Engineer: The target is a PD-(D/E)XK nuclease superfamily protein from Kribbella: MNFGIAMSTLAGENPLALKLYLLTRTGNVDYDEAAAMVVAACELWPARAIAAASHAAEPDAEWTSPNHSTCDLIGLAAEGITPRVLLIDVKGC

The starting nanobody, numbered sequentially, is: QVQLQESGGGLEQAGDSLRLSCAASGLISSSASDGWFRQAPGKEREFVAYISSSGDTTYYTNSVKGRFTISRDNAKNTVYLQMNSLKPEDTAVYYCARSDRRYDSDSDDYPDYWGQGTQVTVSS

The two are predicted to dock like this:
Amino acid sequence: MNFGIAMSTLAGENPLALKLYLLTRTGNVDYDEAAAMVVAACELWPARAIAAASHAAEPDAEWTSPNHSTCDLIGLAAEGITPRVLLIDVKGC
Amino acid sequence: QVQLQESGGGLEQAGDSLRLSCAASGLISSSASDGWFRQAPGKEREFVAYISSSGDTTYYTNSVKGRFTISRDNAKNTVYLQMNSLKPEDTAVYYCARSDRRYDSDSDDYPDYWGQGTQVTVSS
Repeated sequence: MNFGIAMSTLAGENPLALKLYLLTRTGNVDYDEAAAMVVAACELWPARAIAAASHAAEPDAEWTSPNHSTCDLIGLAAEGITPRVLLIDVKGC
Repeated sequence: QVQLQESGGGLEQAGDSLRLSCAASGLISSSASDGWFRQAPGKEREFVAYISSSGDTTYYTNSVKGRFTISRDNAKNTVYLQMNSLKPEDTAVYYCARSDRRYDSDSDDYPDYWGQGTQVTVSS
């Protein structure tokens, strides 16, 4: 079975697989803050917004500003993956 | 060069609806994606909604899901934000934004083009 389960729940077709972005904090990361995330998104700037919305311990600017984090395309998501955080690296775990 | 102009902002009561428009002029790209951002006083600009160039893919920040709908009319080069069930926390300056960037530009984390903004104020 490919990701048919996720596909059977879609309201329509996604003509392009989402991109995978690695976001990485460039400054100090305090205890219990996220240091990095992998995000599935259509484009880079929505990826930063999704990351910021997913974790509240640090200010949103740590993800939305390129002065505070890098955001690199690392691949494509499997078909049927919706926009979301796929992995989060919390400091102190 | 693309110019974006928002319209439709105003003063509303909680529970009201409002529709923002963003008219694009200048270079027209069939691959441009659009979005709405907002900035409340004392806060950083935050993402609200995204729409792909075809209009087939949309994404919303969690606080507006189910209440706001982004749409586009490519024949008119216009993007809309339908805002239903307005809340006082929706009070902000709303900006439309457009990205013409393609797959191989990843140094610019914000959309390339921005409107001047339109004020939306929601009283309780």

Analyst: All structures and binding effects here are model predictions, so experiments might show otherwise.

Engineer: Does D108E, in the binder's CDR3, weaken its hold?

Analyst: No, the predicted hold is about the same. Aspartate grazes target L44, and the longer glutamate only brushes L44 and W45. The starting design remains the baseline.

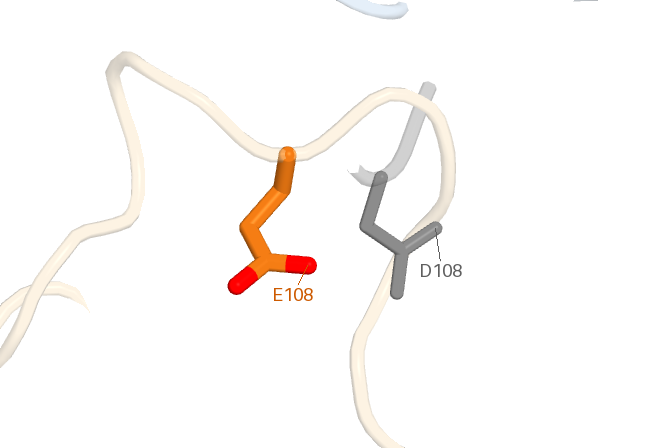
D108E, with the old side chain gray, the new one orange and no target residue (blue in other close-ups) near enough to draw. The close-ups each come from a single predicted structure, whose polar contacts are dashed; the discussion ignores those that don't recur across predictions.

Engineer: Does T57S in CDR2 make the binder less effective?

Analyst: No, it is predicted to be about equally effective, so the baseline stays. Threonine rests against target C42, which serine hardly reaches. That small contact seems to contribute little.

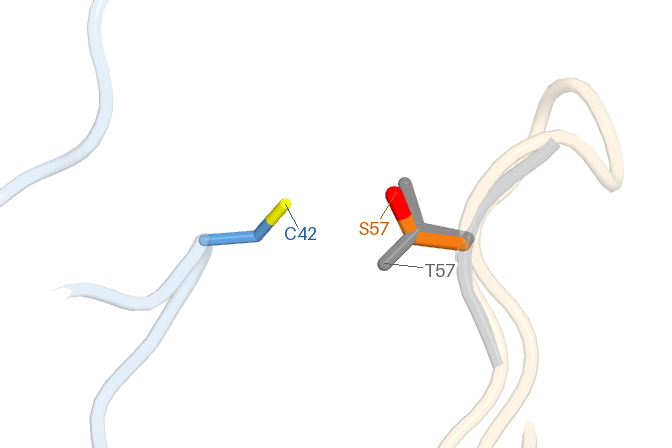
T57S beside target C42, with the old binder laid onto the new pose.

Engineer: Does Y50D in CDR2 make it stick better?

Analyst: No, predicted binding worsens. Tyrosine lies against target C42, E43, W45 and P46 and hydrogen-bonds to E43. The variant cannot be placed reliably, but losing the ring and bringing a negative charge near E43 are plausible costs.

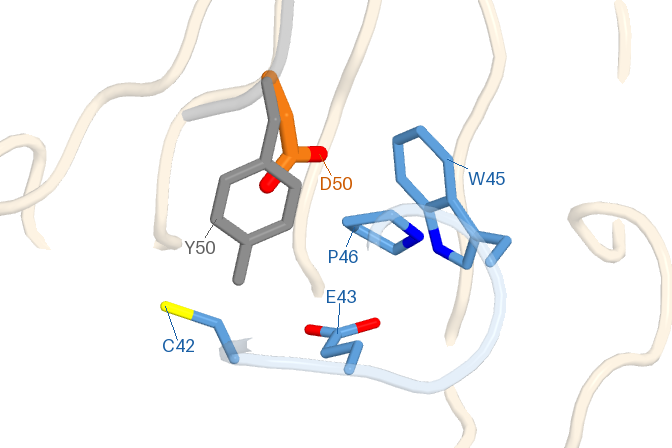
Y50D laid onto the earlier pose, with target C42, E43, W45 and P46.

Engineer: True or false: T57Y boosts affinity.

Analyst: True, predicted affinity rises sharply. Threonine meets only target C42, while tyrosine also reaches L16, L18 and P83. Its broad ring probably buries more of this nonpolar patch. This design becomes the baseline.

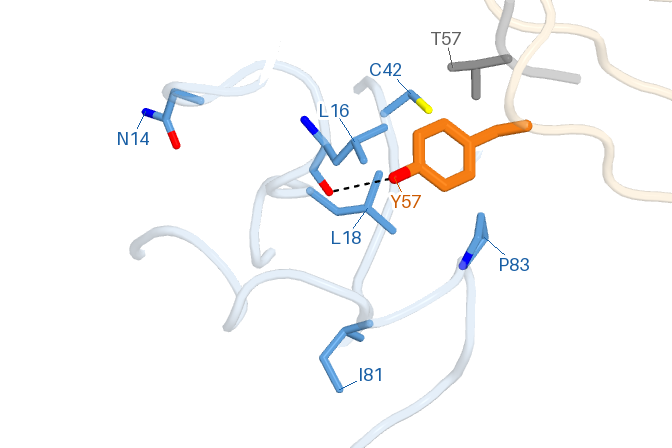
T57Y among target L16, L18, C42 and P83.

Engineer: Does S107T in CDR3 outperform that baseline?

Analyst: No, they are expected to perform alike. Both side chains merely skim target L44, so the added methyl finds little to do. We keep serine.

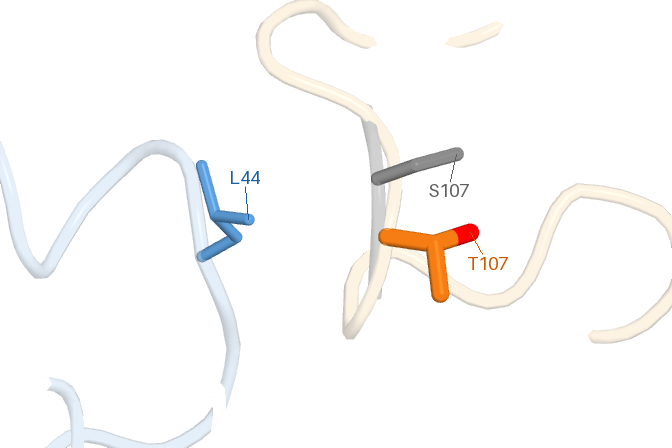
S107T near target L44.

Engineer: How would you describe the impact of Y57N?

Analyst: Strongly negative, by prediction. Asparagine keeps target C42 but gives up L16, L18 and P83. Like threonine and serine, it seems too short and polar to cover the patch, so tyrosine stays.

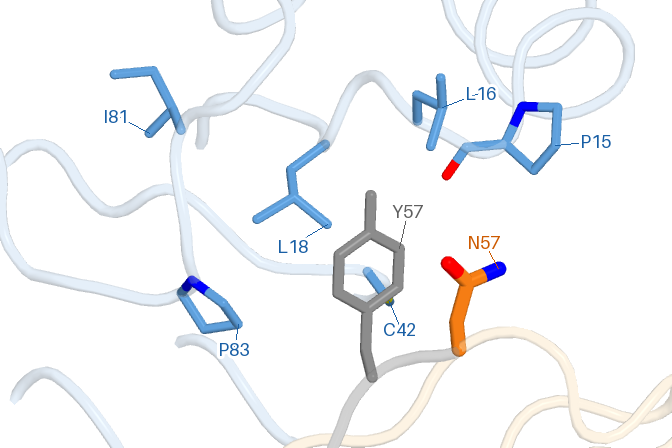
Y57N with target L16, L18, C42 and P83.

Engineer: Does D109N in CDR3 loosen the hold?

Analyst: No, the modelled hold becomes firmer, making this the baseline. A salt bridge to target R48 becomes a hydrogen bond, while packing against L44 and P66 persists. The contacts alone don't explain the gain, though a neutral amide may be easier to bury there.

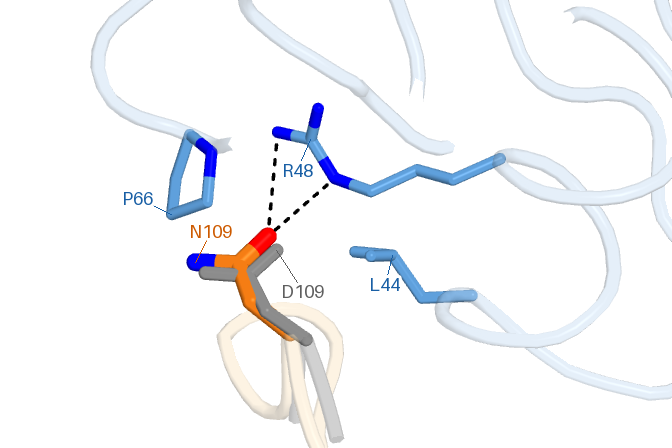
D109N with target L44, R48 and P66.

Engineer: Does P111R in CDR3 make the binder less effective?

Analyst: Yes, far less effective in the prediction. Proline sits against target W45, and the arginine variant has no dependable pose. A long, charged side chain may suit that aromatic surface poorly, and the loop may miss proline's rigidity.

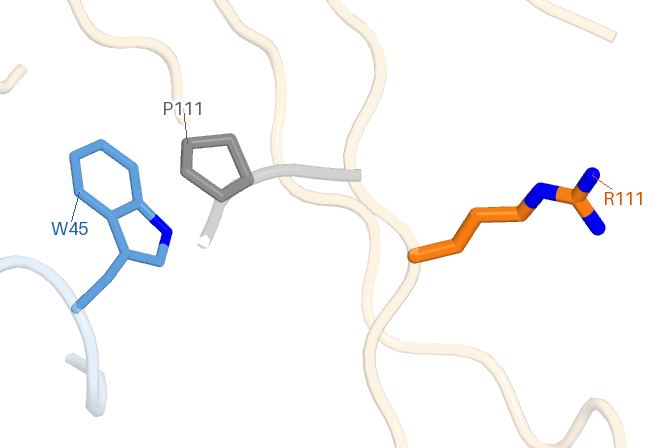
P111R laid onto the earlier pose, beside target W45.

Engineer: Does D106G in CDR3 help it stick?

Analyst: No, computed binding gets worse. Aspartate leans on target L73, whereas glycine makes no lasting contact. The binder shifts, breaking salt bridges from its R101 to target E43 and its D104 to target K19. Glycine may leave the loop too flexible.

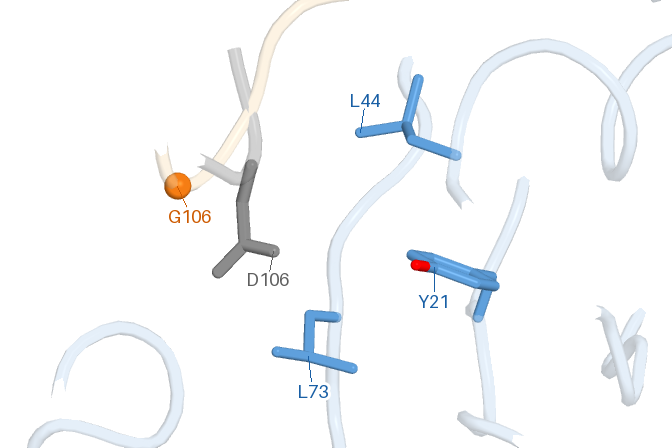
D106G with target Y21, L44 and L73.

Engineer: True or false: S105Y in CDR3 raises affinity.

Analyst: False, expected affinity falls steeply. Neither residue touches the target consistently. The pose moves, bringing binder Y59 against target P46 and P83, and binder N62 against target A53. These contacts don't explain the loss.

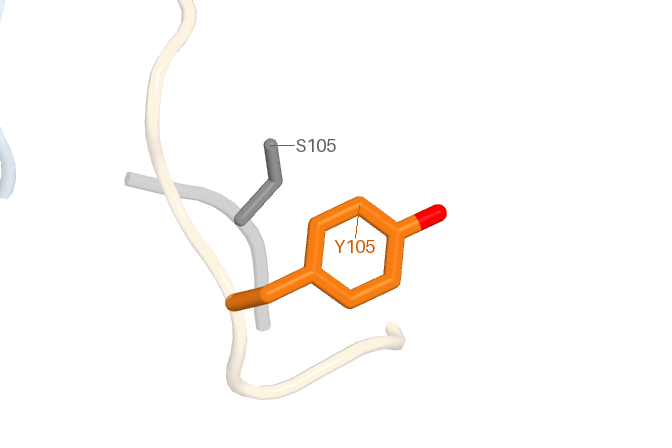
S105Y, with no target residue close enough to draw.

Engineer: Does Y110W in CDR3 outperform the baseline?

Analyst: No, it is predicted to underperform badly. Tyrosine touches target P66, and tryptophan adds W45 and S65. But the binder moves: despite new contacts with target T64 and H68, its Y50, Y57 and N62 lose contacts with target C42, L18 and the A53 backbone, respectively. The larger ring may force that rearrangement.

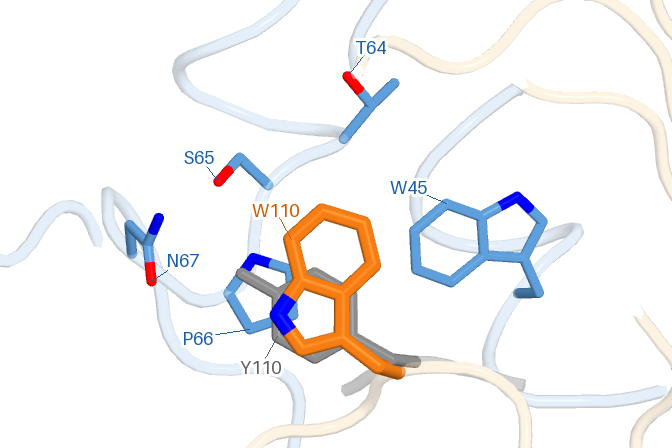
Y110W with target W45, S65 and P66, the old binder laid onto the new pose.

Engineer: What is the impact of Y59F in CDR2?

Analyst: Positive, the predictions say. Tyrosine meets target I50, while phenylalanine spans A49, I50 and A53, probably settling better on this nonpolar helix face without the hydroxyl. Binder N62 also comes against A53, although binder Y50 leaves target C42 and binder N109 leaves target L44. This is the new baseline.

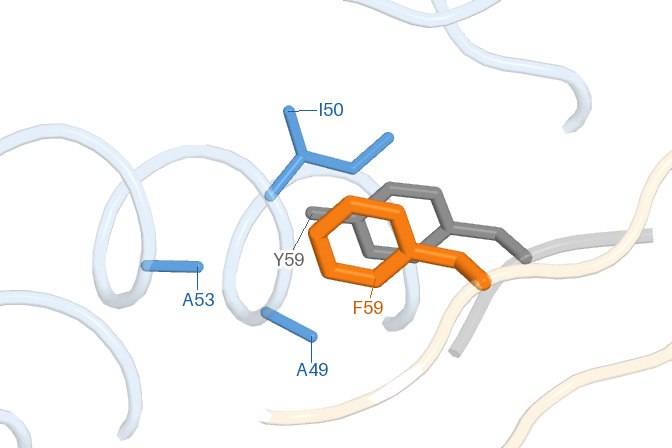
Y59F against target A49, I50 and A53.

Engineer: Does Y50L reduce the hold?

Analyst: Yes, the predicted hold is greatly reduced. Leucine keeps target W45 and P46 but loses both the packing and the hydrogen bond with E43. The pose shifts, pulling binder Y57 off target L18 and C42. Taken with the aspartate variant, this suggests the site wants both ring and hydroxyl.

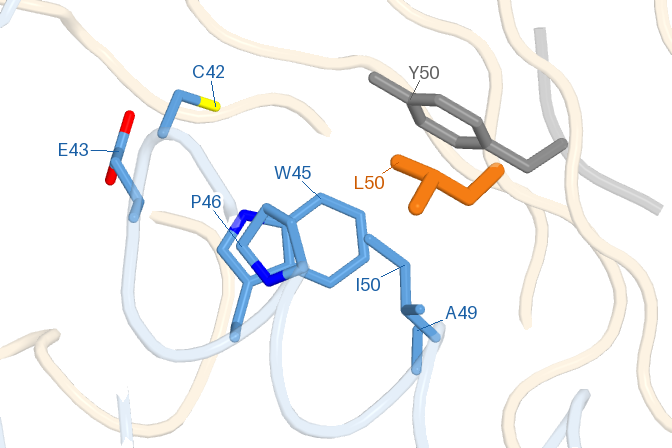
Y50L with target E43, W45 and P46.

Engineer: Does S33A in CDR1 make the binder less effective?

Analyst: Yes, it is expected to be much less effective. Serine hydrogen-bonds to target E43, while alanine only grazes that area. The binder shifts and its Y50 also loses E43, so the small hydroxyl probably helps anchor the arrangement.

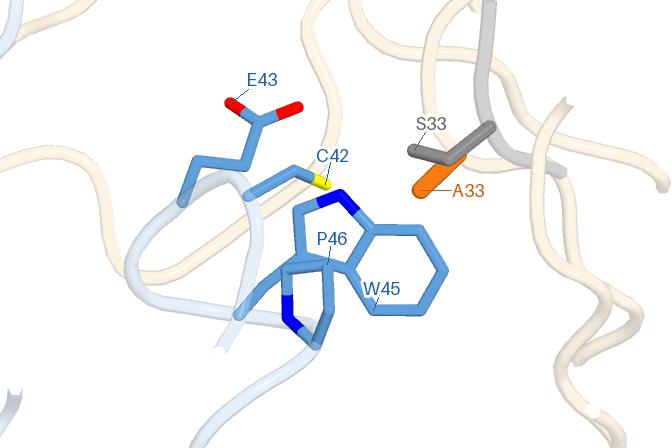
S33A with target C42, E43, W45 and P46, the old binder laid onto the new pose.

Engineer: Does S52T in CDR2 make it stick better?

Analyst: No, modelled binding is worse. Serine brushes target C42, and threonine brushes P83 instead. In the shifted pose, binder Y50 loses target E43 and binder F47 loses target W45. The branched side chain may be awkward to accommodate.

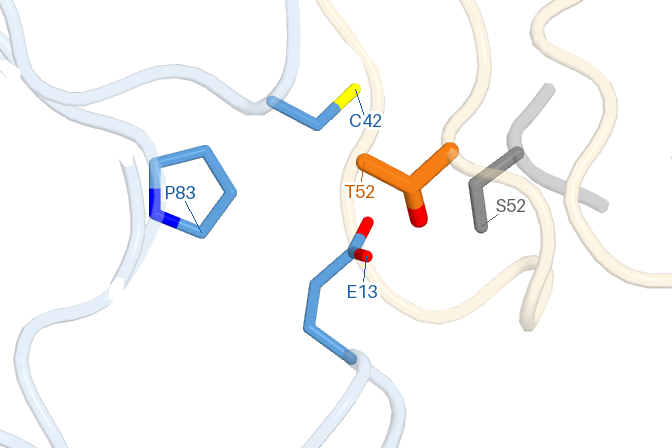
S52T near target C42 and P83.

Engineer: True or false: Y57L boosts affinity.

Analyst: False, predicted affinity goes down. Leucine retains target C42 and P83 but misses L18, suggesting that reach matters alongside nonpolar character. Binder E46 also ends up near target D60, a like charge.

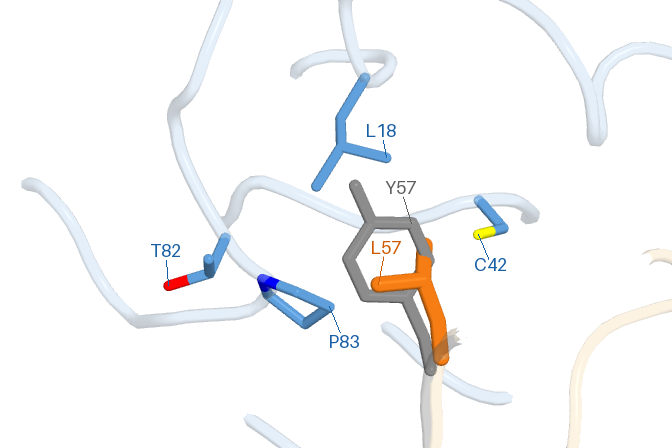
Y57L with target L18, C42 and P83.

Engineer: Which design is best overall?

Analyst: The one carrying T57Y, Y59F and D109N, with a confidently modelled interface and far better predicted binding than the start: QVQLQESGGGLEQAGDSLRLSCAASGLISSSASDGWFRQAPGKEREFVAYISSSGDYTFYTNSVKGRFTISRDNAKNTVYLQMNSLKPEDTAVYYCARSDRRYDSDSDNYPDYWGQGTQVTVSS

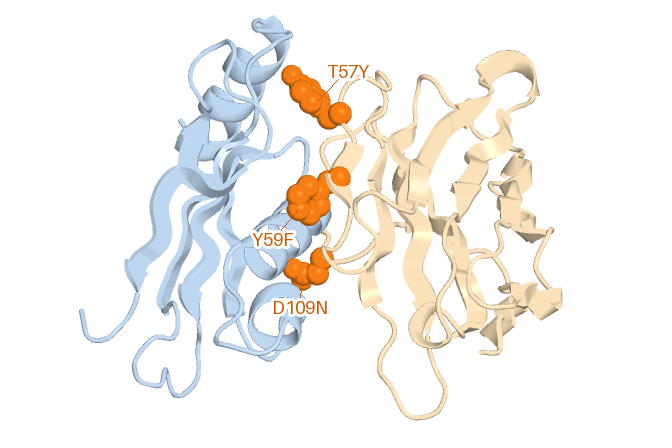
The final complex, target pale blue and binder pale orange, with the mutated side chains as orange spheres.

Engineer: What does this target want from a binder?

Analyst: The predictions favor S33 and Y50 hydrogen-bonding to target E43, with binder R101 supplying a salt bridge. Binder F37, F47, Y50 and P111 surround target W45. Position 57 prefers tyrosine, long enough to reach target L18, and 59 prefers phenylalanine against the target's A49, I50 and A53. In CDR3, the predictions favor neutral N109 facing target R48 and keeping D106 by target K19, Y21 and L73.

They disfavor removing the hydroxyls at binder 33 and 50, shortening 57, glycine at 106, arginine at 111, and extra bulk at 52, 105 or 110. Conservative mutations at 107 and 108 change little, and added contacts are not expected to help if they displace the binder's existing ones.